# Side-chain swaps in a minibinder against a ketosteroid isomerase-related protein

An aspartate, set in a run of four acidic residues along one strand, marked the site studied on this bacterial ketosteroid isomerase-related protein. Neighbouring strands presented leucine, valine and isoleucine side chains, so the 70-residue minibinder faced both charged and nonpolar surface. All structures and binding outcomes described here were predicted computationally, and none was measured in an experiment.

Target sequence: MSNIARVREIYTAFASGDVPTILSHLREDVIWEYDKQDAGIPWLVPRHGRNEVPKFFQALGGLDLRKFQPKTLLESGNIVVALNDIVFVVKATGKEVVEEDEVHIWHFDSDGQVTKFCHKTDTHEHWVALRGS

Starting binder: SMDLEYTLSVLRQKPLKAQRRLADAMYEILYERLEEMRAANPDAEQTPEYRRTRAQFERVQEAMRELAAQ

Here is the predicted structure of the unmutated complex.
């Protein structure tokens, strides 16, 4: 199975709320949001280890996801880059975030397990939406 | 292997925010490939594959500089 096919399975599982399937693709020591520091945005907090990743999905419970559309997947070696359109409303503030071409970066090992993952997104836009004003 | 020139040409039609995000991702891809080649072969820098990948990496760095100037 190619790493592009693995990312498609992850996104299919995400669209159906199948968190166990997503976790099954992650290596035990996965680094989630490897390019970030904790800036108080619950869905963009760095997390270490597969057993901590469910907290990301719990944080998504504070969002009303209106659109999640994978568009382009590019593979080179052990990395898959995905371009996605995402729209969500922060439930606590009612503010909408529209992300055209949000980038996801998935790193894989030779066994096809995800070793690290991040969103390349406008973190300031998310922070503003979380604050409300 | 990724077709860098095609990817860059498609990107230039997108908003600057999207161009910067993908350029950053391409930087990570190419940097990691160069490191892997060097780790696997002490003479990697002499190989045609390494030189091609390095040239691609330099083009991405140039694209990032151009995007930062906008």
């Amino acid at each position: 199975m190619s790493n592009i096919a693995r990312v498609r399975e992850i996104y299919t599982a995400f669209a159906s709320g199948d968190v166990p399937t997503i976790l099954s693709h992650l290596r035990e020591d996965v680094i989630w949001e490897y390019d970030k520091q904790d800036a108080g945005i619950p869905w963009l907090v760095p997390r270490h280890g597969r057993n901590e990743v469910p907290k990301f999905f719990q944080a998504l419970g504070g969002l009303d996801l209106r659109k999640f559309q994978p568009k382009t997947l590019l593979e080179s070696g052990n990395i898959v880059v995905a371009l996605n359109d995402i729209v969500f409303v922060v439930k606590a503030t009612g503010k909408e975030v529209v992300e055209e071409d949000e980038v996801h970066i998935w790193h894989f090992d030779s066994d096809g397990q995800v070793t690290k993952f991040c969103h390349k997104t406008d973190t300031h836009e998310h922070w503003v939406a979380l604050r409300g004003s | 292997s990724m077709d860098l020139e095609y990817t860059l040409s498609v990107l230039r039609q997108k908003p600057l925010k999207a161009q910067r995000r993908l350029a950053d991702a391409m930087y990570e891809i190419l940097y990691e490939r160069l490191e892997e080649m060097r780790a696997a072969n002490p003479d990697a820098e002499q190989t045609p594959e390494y030189r091609r990948t390095r040239a691609q990496f330099e083009r991405v760095q140039e694209a990032m500089r151009e995007l930062a100037a906008q």

Each design applied one or two swaps to the parent sequence, meaning the best binder found up to that point.

## A to L at position 25

In the binder's second helix, A25 lay against target V81 and I105. Swapping it for leucine gave a poorer predicted binder, which could not be placed reliably on the target. Leucine suited the nonpolar surroundings chemically, but was probably too long for the space beneath the helix.

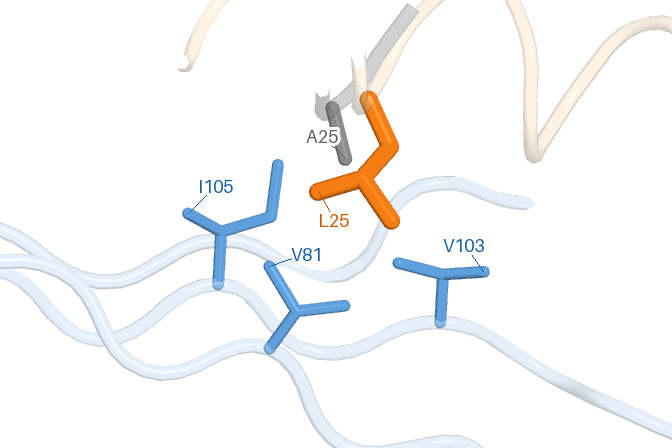
A to L at position 25, with the old side chain gray, the new one orange, and target V81, V103 and I105 blue. These views use one predicted model apiece and draw its polar contacts as dashes; the description keeps to bonds found in a majority of the models.

## R to K at position 21 and L to M at position 22

Binder R21 formed a salt bridge with target E99 and hydrogen bonds to the backbone of E100, D101 and K120, while binder L22 grazed target L74, V81 and V103. The double swap was a poorer predicted binder, with no dependable pose. Lysine kept the charge but may have been unable to replace arginine's spread of hydrogen bonds, although the methionine could also have contributed.

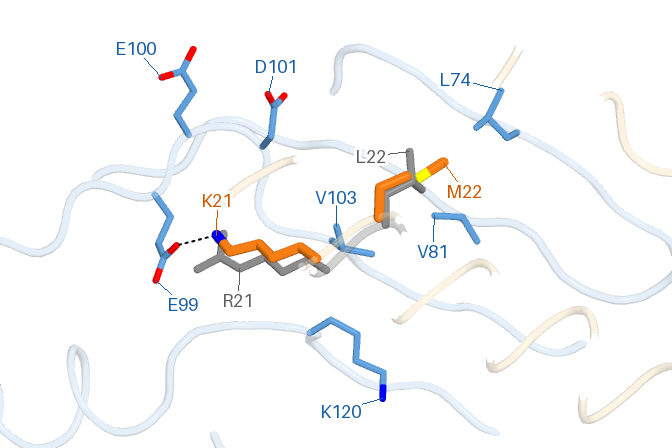
R to K at position 21 and L to M at position 22, near target L74, E99 and D101.

## R to H at position 33

Farther along the second helix, binder R33 was hydrogen-bonded to target S76. With histidine there, predicted binding was about the same, and the parent sequence was retained. H33 made no lasting contact, and binder D24 lost its salt bridge to target K120, suggesting that neither link was essential.

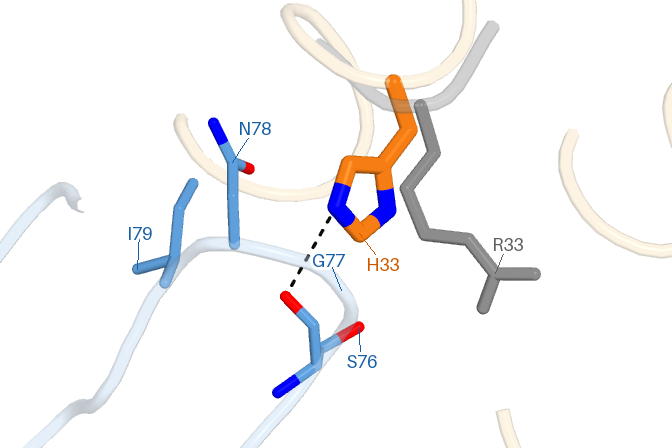
R to H at position 33, beside target S76 and I79.

## A to V at position 25 and R to H at position 33

This design replaced both the alanine facing target V81 and I105 and the arginine bonded to target S76. It was a far better predicted binder and became the parent sequence.

Binder V25 touched target V81, I105 and K120, and binder H33 bonded to target S76. In the binder's first helix, Y6 and V10 gained contacts with target L74 and T72 respectively, although the salt bridges from binder K17 to target E125 and binder D24 to target K120 disappeared. Since histidine alone had changed little, valine was the likely source of the gain. Its compact branch may have filled space that alanine left empty and leucine overfilled.

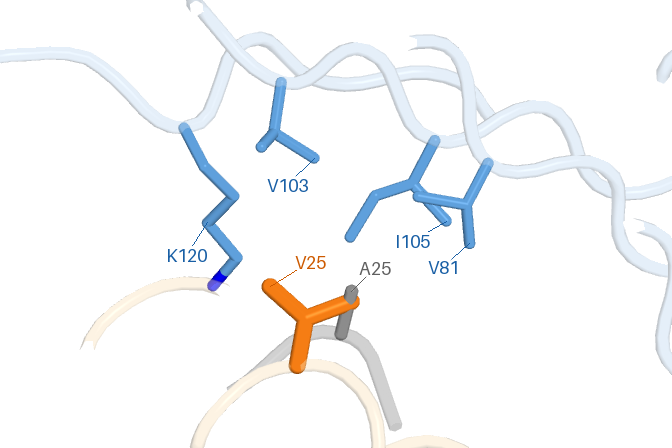
A to V at position 25, with target V81, V103, I105 and K120.

## L to M at position 22 and I to F at position 29

Binder L22 rested on target L74, and binder I29 on target I79. Changing both produced a far poorer predicted binder whose placement was uncertain. The phenyl ring may have crowded the interface, but its effect could not be separated from that of methionine.

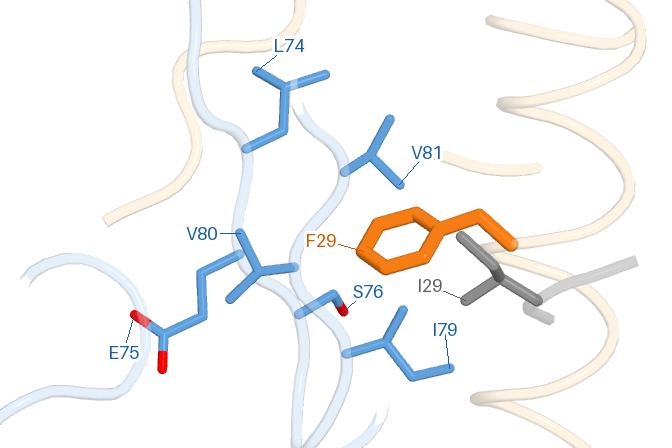
I to F at position 29, near target S76, I79 and V81.

## I to S at position 29 and E to L at position 32

In the parent sequence, I29 contacted target I79 and binder E32 paired with target K116. Predicted binding was much poorer after these swaps, and no convincing complex emerged. Removing a nonpolar contact, a charge pair or both could have accounted for the decline.

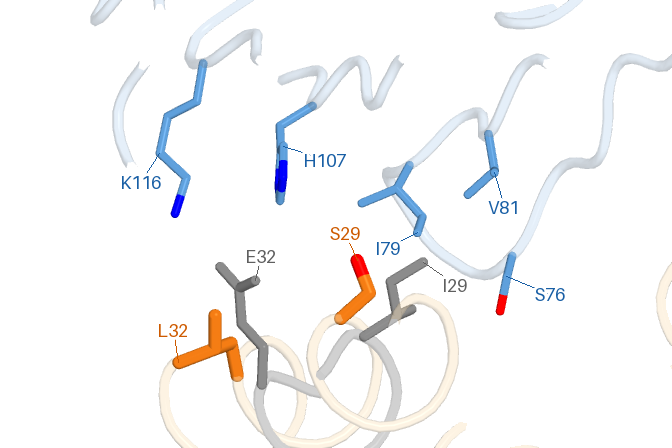
I to S at position 29 and E to L at position 32, with target I79, H107 and K116.

## E to R at position 28

Binder E28 formed a salt bridge with target K120. Reversing its charge made a far poorer predicted binder, lacking a reliable pose. The swap probably turned attraction to the lysine into repulsion.

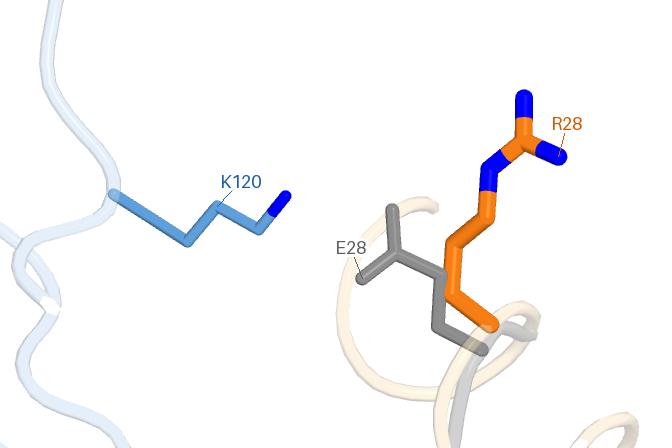
E to R at position 28, opposite target K120.

## S to Q at position 1 and R to Q at position 21

The binder's terminal S1 only brushed target E75, S76 and G77, whereas its R21 bonded to the backbone of target D101 and lay against V103 and T121. This design was a much poorer predicted binder and had no well-defined position on the target. Loss of arginine's charge and reach seemed the likelier cause, though neither swap was tested alone.

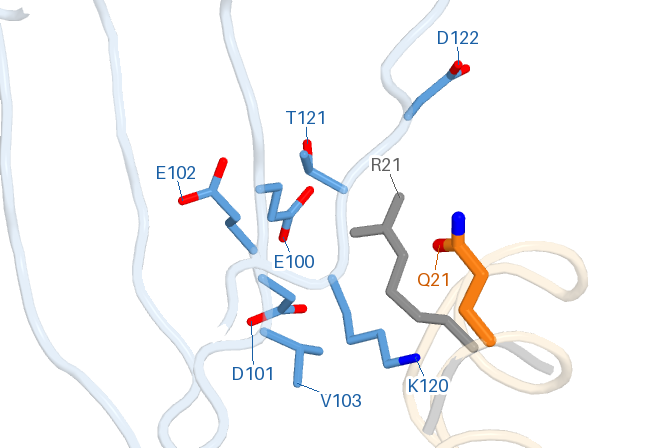
R to Q at position 21, among target D101, V103 and T121.

## F to L at position 57

F57, in the binder's third helix, had no consistent contact with the target. Leucine there gave a far better predicted binder and was carried forward. It made no consistent contact either, so the interface did not explain the gain. A change in how the binder's own helices packed was one possibility.

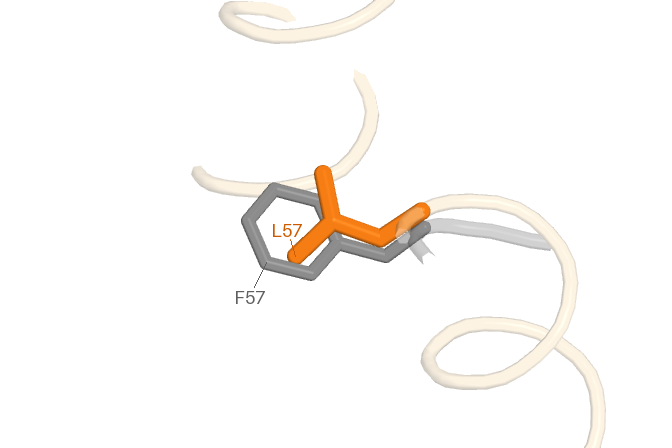
F to L at position 57, with no target residue near enough to be drawn.

## Y to R at position 6

Y6, in the binder's first helix, leaned on target L74. The arginine variant was a far poorer predicted binder. R6 found no stable partner, presumably because a flexible, charged side chain was a poor substitute for an aromatic ring against leucine.

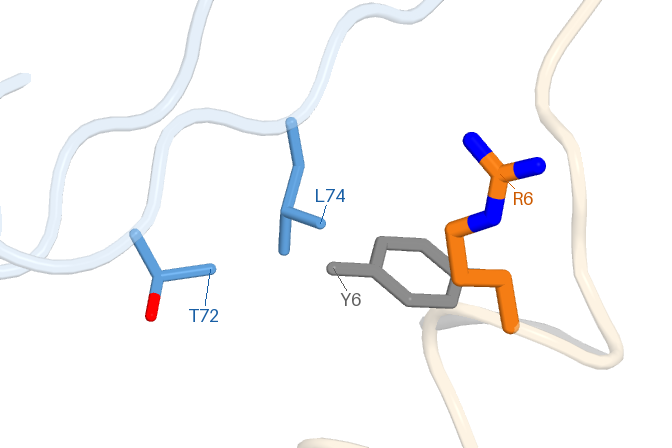
Y to R at position 6, near target T72 and L74.

## T to W at position 7

The adjacent binder residue, T7, scarcely reached target L74. Swapping in tryptophan yielded a far better predicted binder, which became the parent sequence.

W7 lay against target L74, E75 and V81 and formed a hydrogen bond to the E75 backbone. Binder V10 also gained contact with target L74, while binder V25 lost contact with target V81 and V103. The large indole probably covered nonpolar surface beyond threonine's reach, with its ring NH available to bond to the strand.

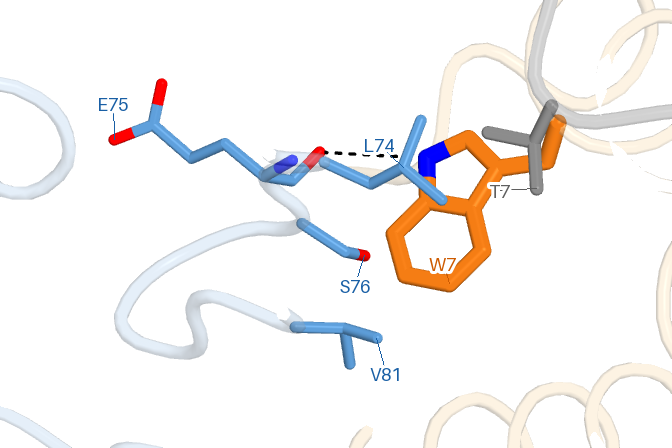
T to W at position 7, with target L74, E75, S76 and V81.

## S to M at position 1

Binder S1 still made only glancing contact with target E75, S76 and G77. Methionine left predicted binding essentially unchanged and was not kept. It skimmed the same residues, as might be expected of a loosely held chain end.

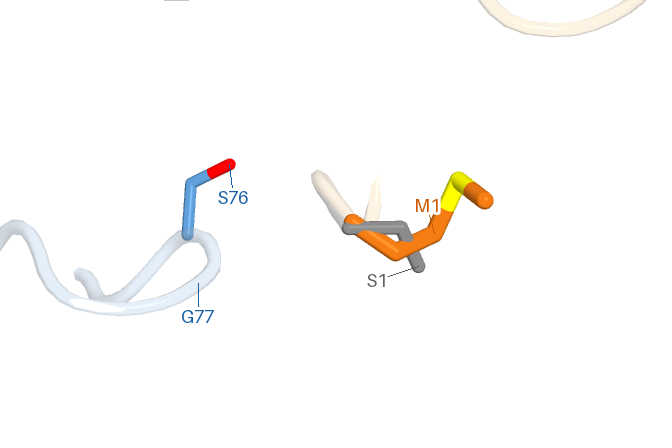
S to M at position 1, beside target S76 and G77.

## R to S at position 21

Binder R21 now paired with target E99, bonded to the D101 backbone and touched V103, K120 and T121. The serine design was a poorer predicted binder. S21 barely reached target V103, and the binder also lost the K17 salt bridge, the A18 packing and the H33 hydrogen bond. This isolated swap supported the inference that arginine helped seat the second helix on the acidic strand.

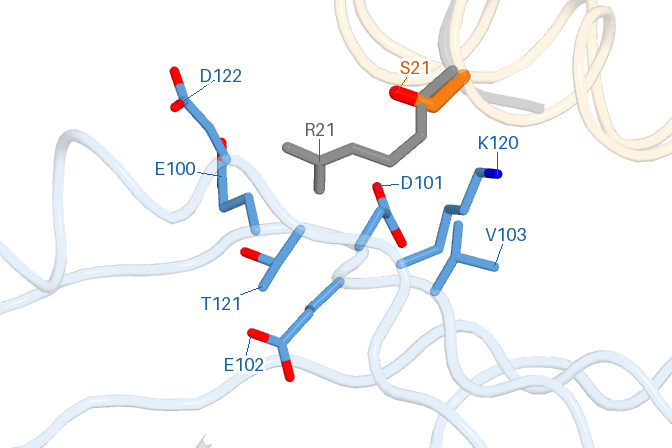
R to S at position 21, with target D101, V103, K120 and D122.

## A to G at position 18

Binder A18 sat against target D101. With glycine, the design was a comparable predicted binder, and the parent sequence stood. The contact vanished along with the methyl group, implying that it had contributed little.

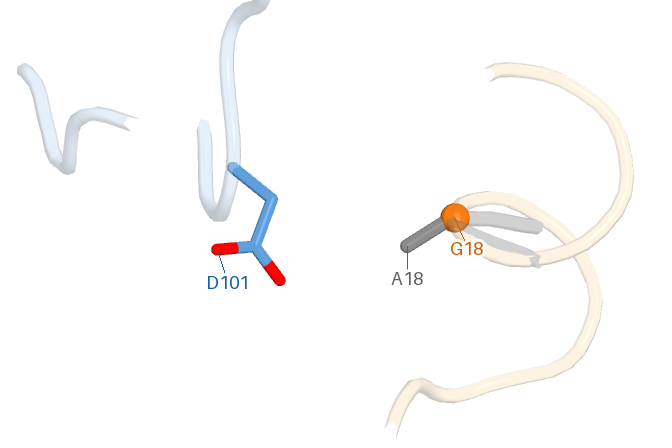
A to G at position 18, next to target D101.

## L to F at position 22

Binder L22 contacted target L74. Phenylalanine in its place made a poorer predicted binder, even though the ring reached target L83 as well as L74. Binder W7 gained contact with target S76 but lost its backbone hydrogen bond, binder R21 lost its salt bridge, and binder A18 left target D101. The extra bulk may have displaced neighbours whose interactions mattered more.

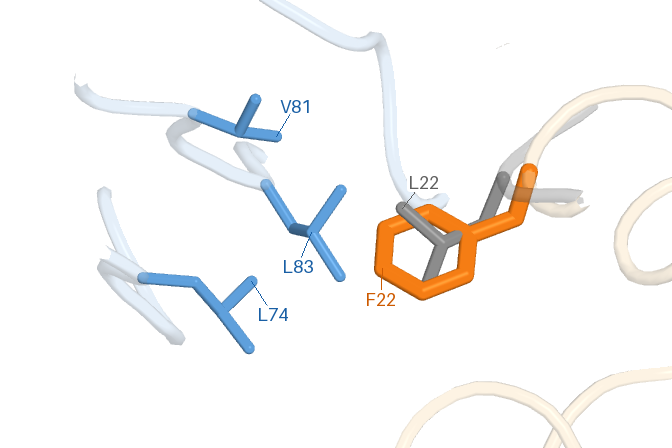
L to F at position 22, with target L74, V81 and L83.

## K to R at position 14 and V to P at position 25

K14, in a binder loop, paired with target D101 near the like-charged target K71, while binder V25 rested on target I105. Together the swaps gave a far poorer predicted binder. R14 kept the salt bridge and P25 the packing, but binder W7 and H33 lost their hydrogen bonds to the target. Proline, lacking a backbone NH, probably distorted the helix, although a cost from arginine could not be excluded.

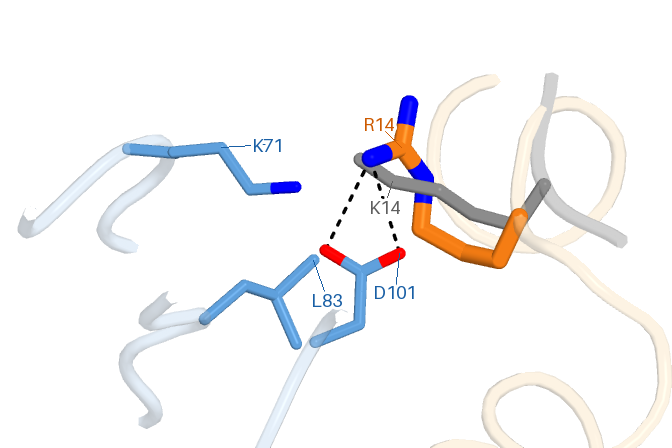
K to R at position 14, near target K71, L83 and D101.

## The resulting binder and the target's preferences

The best design carried A to V at position 25, R to H at position 33, F to L at position 57 and T to W at position 7. It was a far better predicted binder than the starting sequence, with a confidently modelled interface.

Final binder: SMDLEYWLSVLRQKPLKAQRRLADVMYEILYEHLEEMRAANPDAEQTPEYRRTRAQLERVQEAMRELAAQ

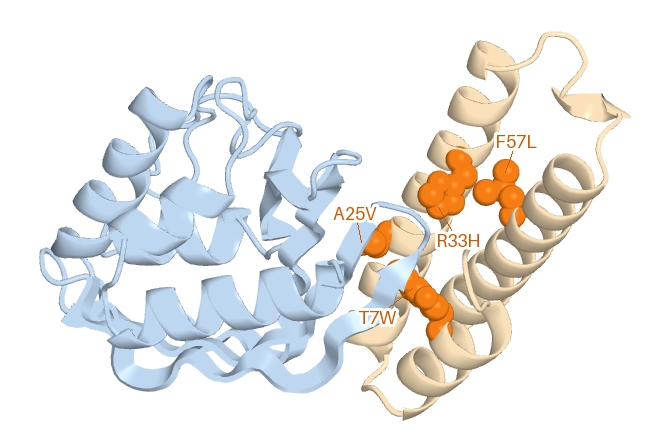
The final complex, with the target pale blue, the binder pale orange and side chains that differ from the start shown as orange spheres.

On the target's nonpolar strands, the predictions favored aromatic binder residues around target L74: tyrosine at position 6 and tryptophan at position 7, the latter also bonding to the target backbone. The second helix did best with moderately sized aliphatic residues, namely valine at 25 against target I105, leucine at 22 and, on evidence from paired swaps only, isoleucine at 29. Away from the interface, leucine was preferred to phenylalanine at 57.

On the charged side, the predictions favored arginine at binder position 21, reaching target E99 and the D101 backbone, and glutamate at binder position 28, facing target K120. Binder positions 1, 18 and 33 tolerated the single swaps tried. The changes to avoid were arginine at 6 or 28, a shortened side chain at 21, excess bulk at 22 or 25 and, probably, proline within the second helix.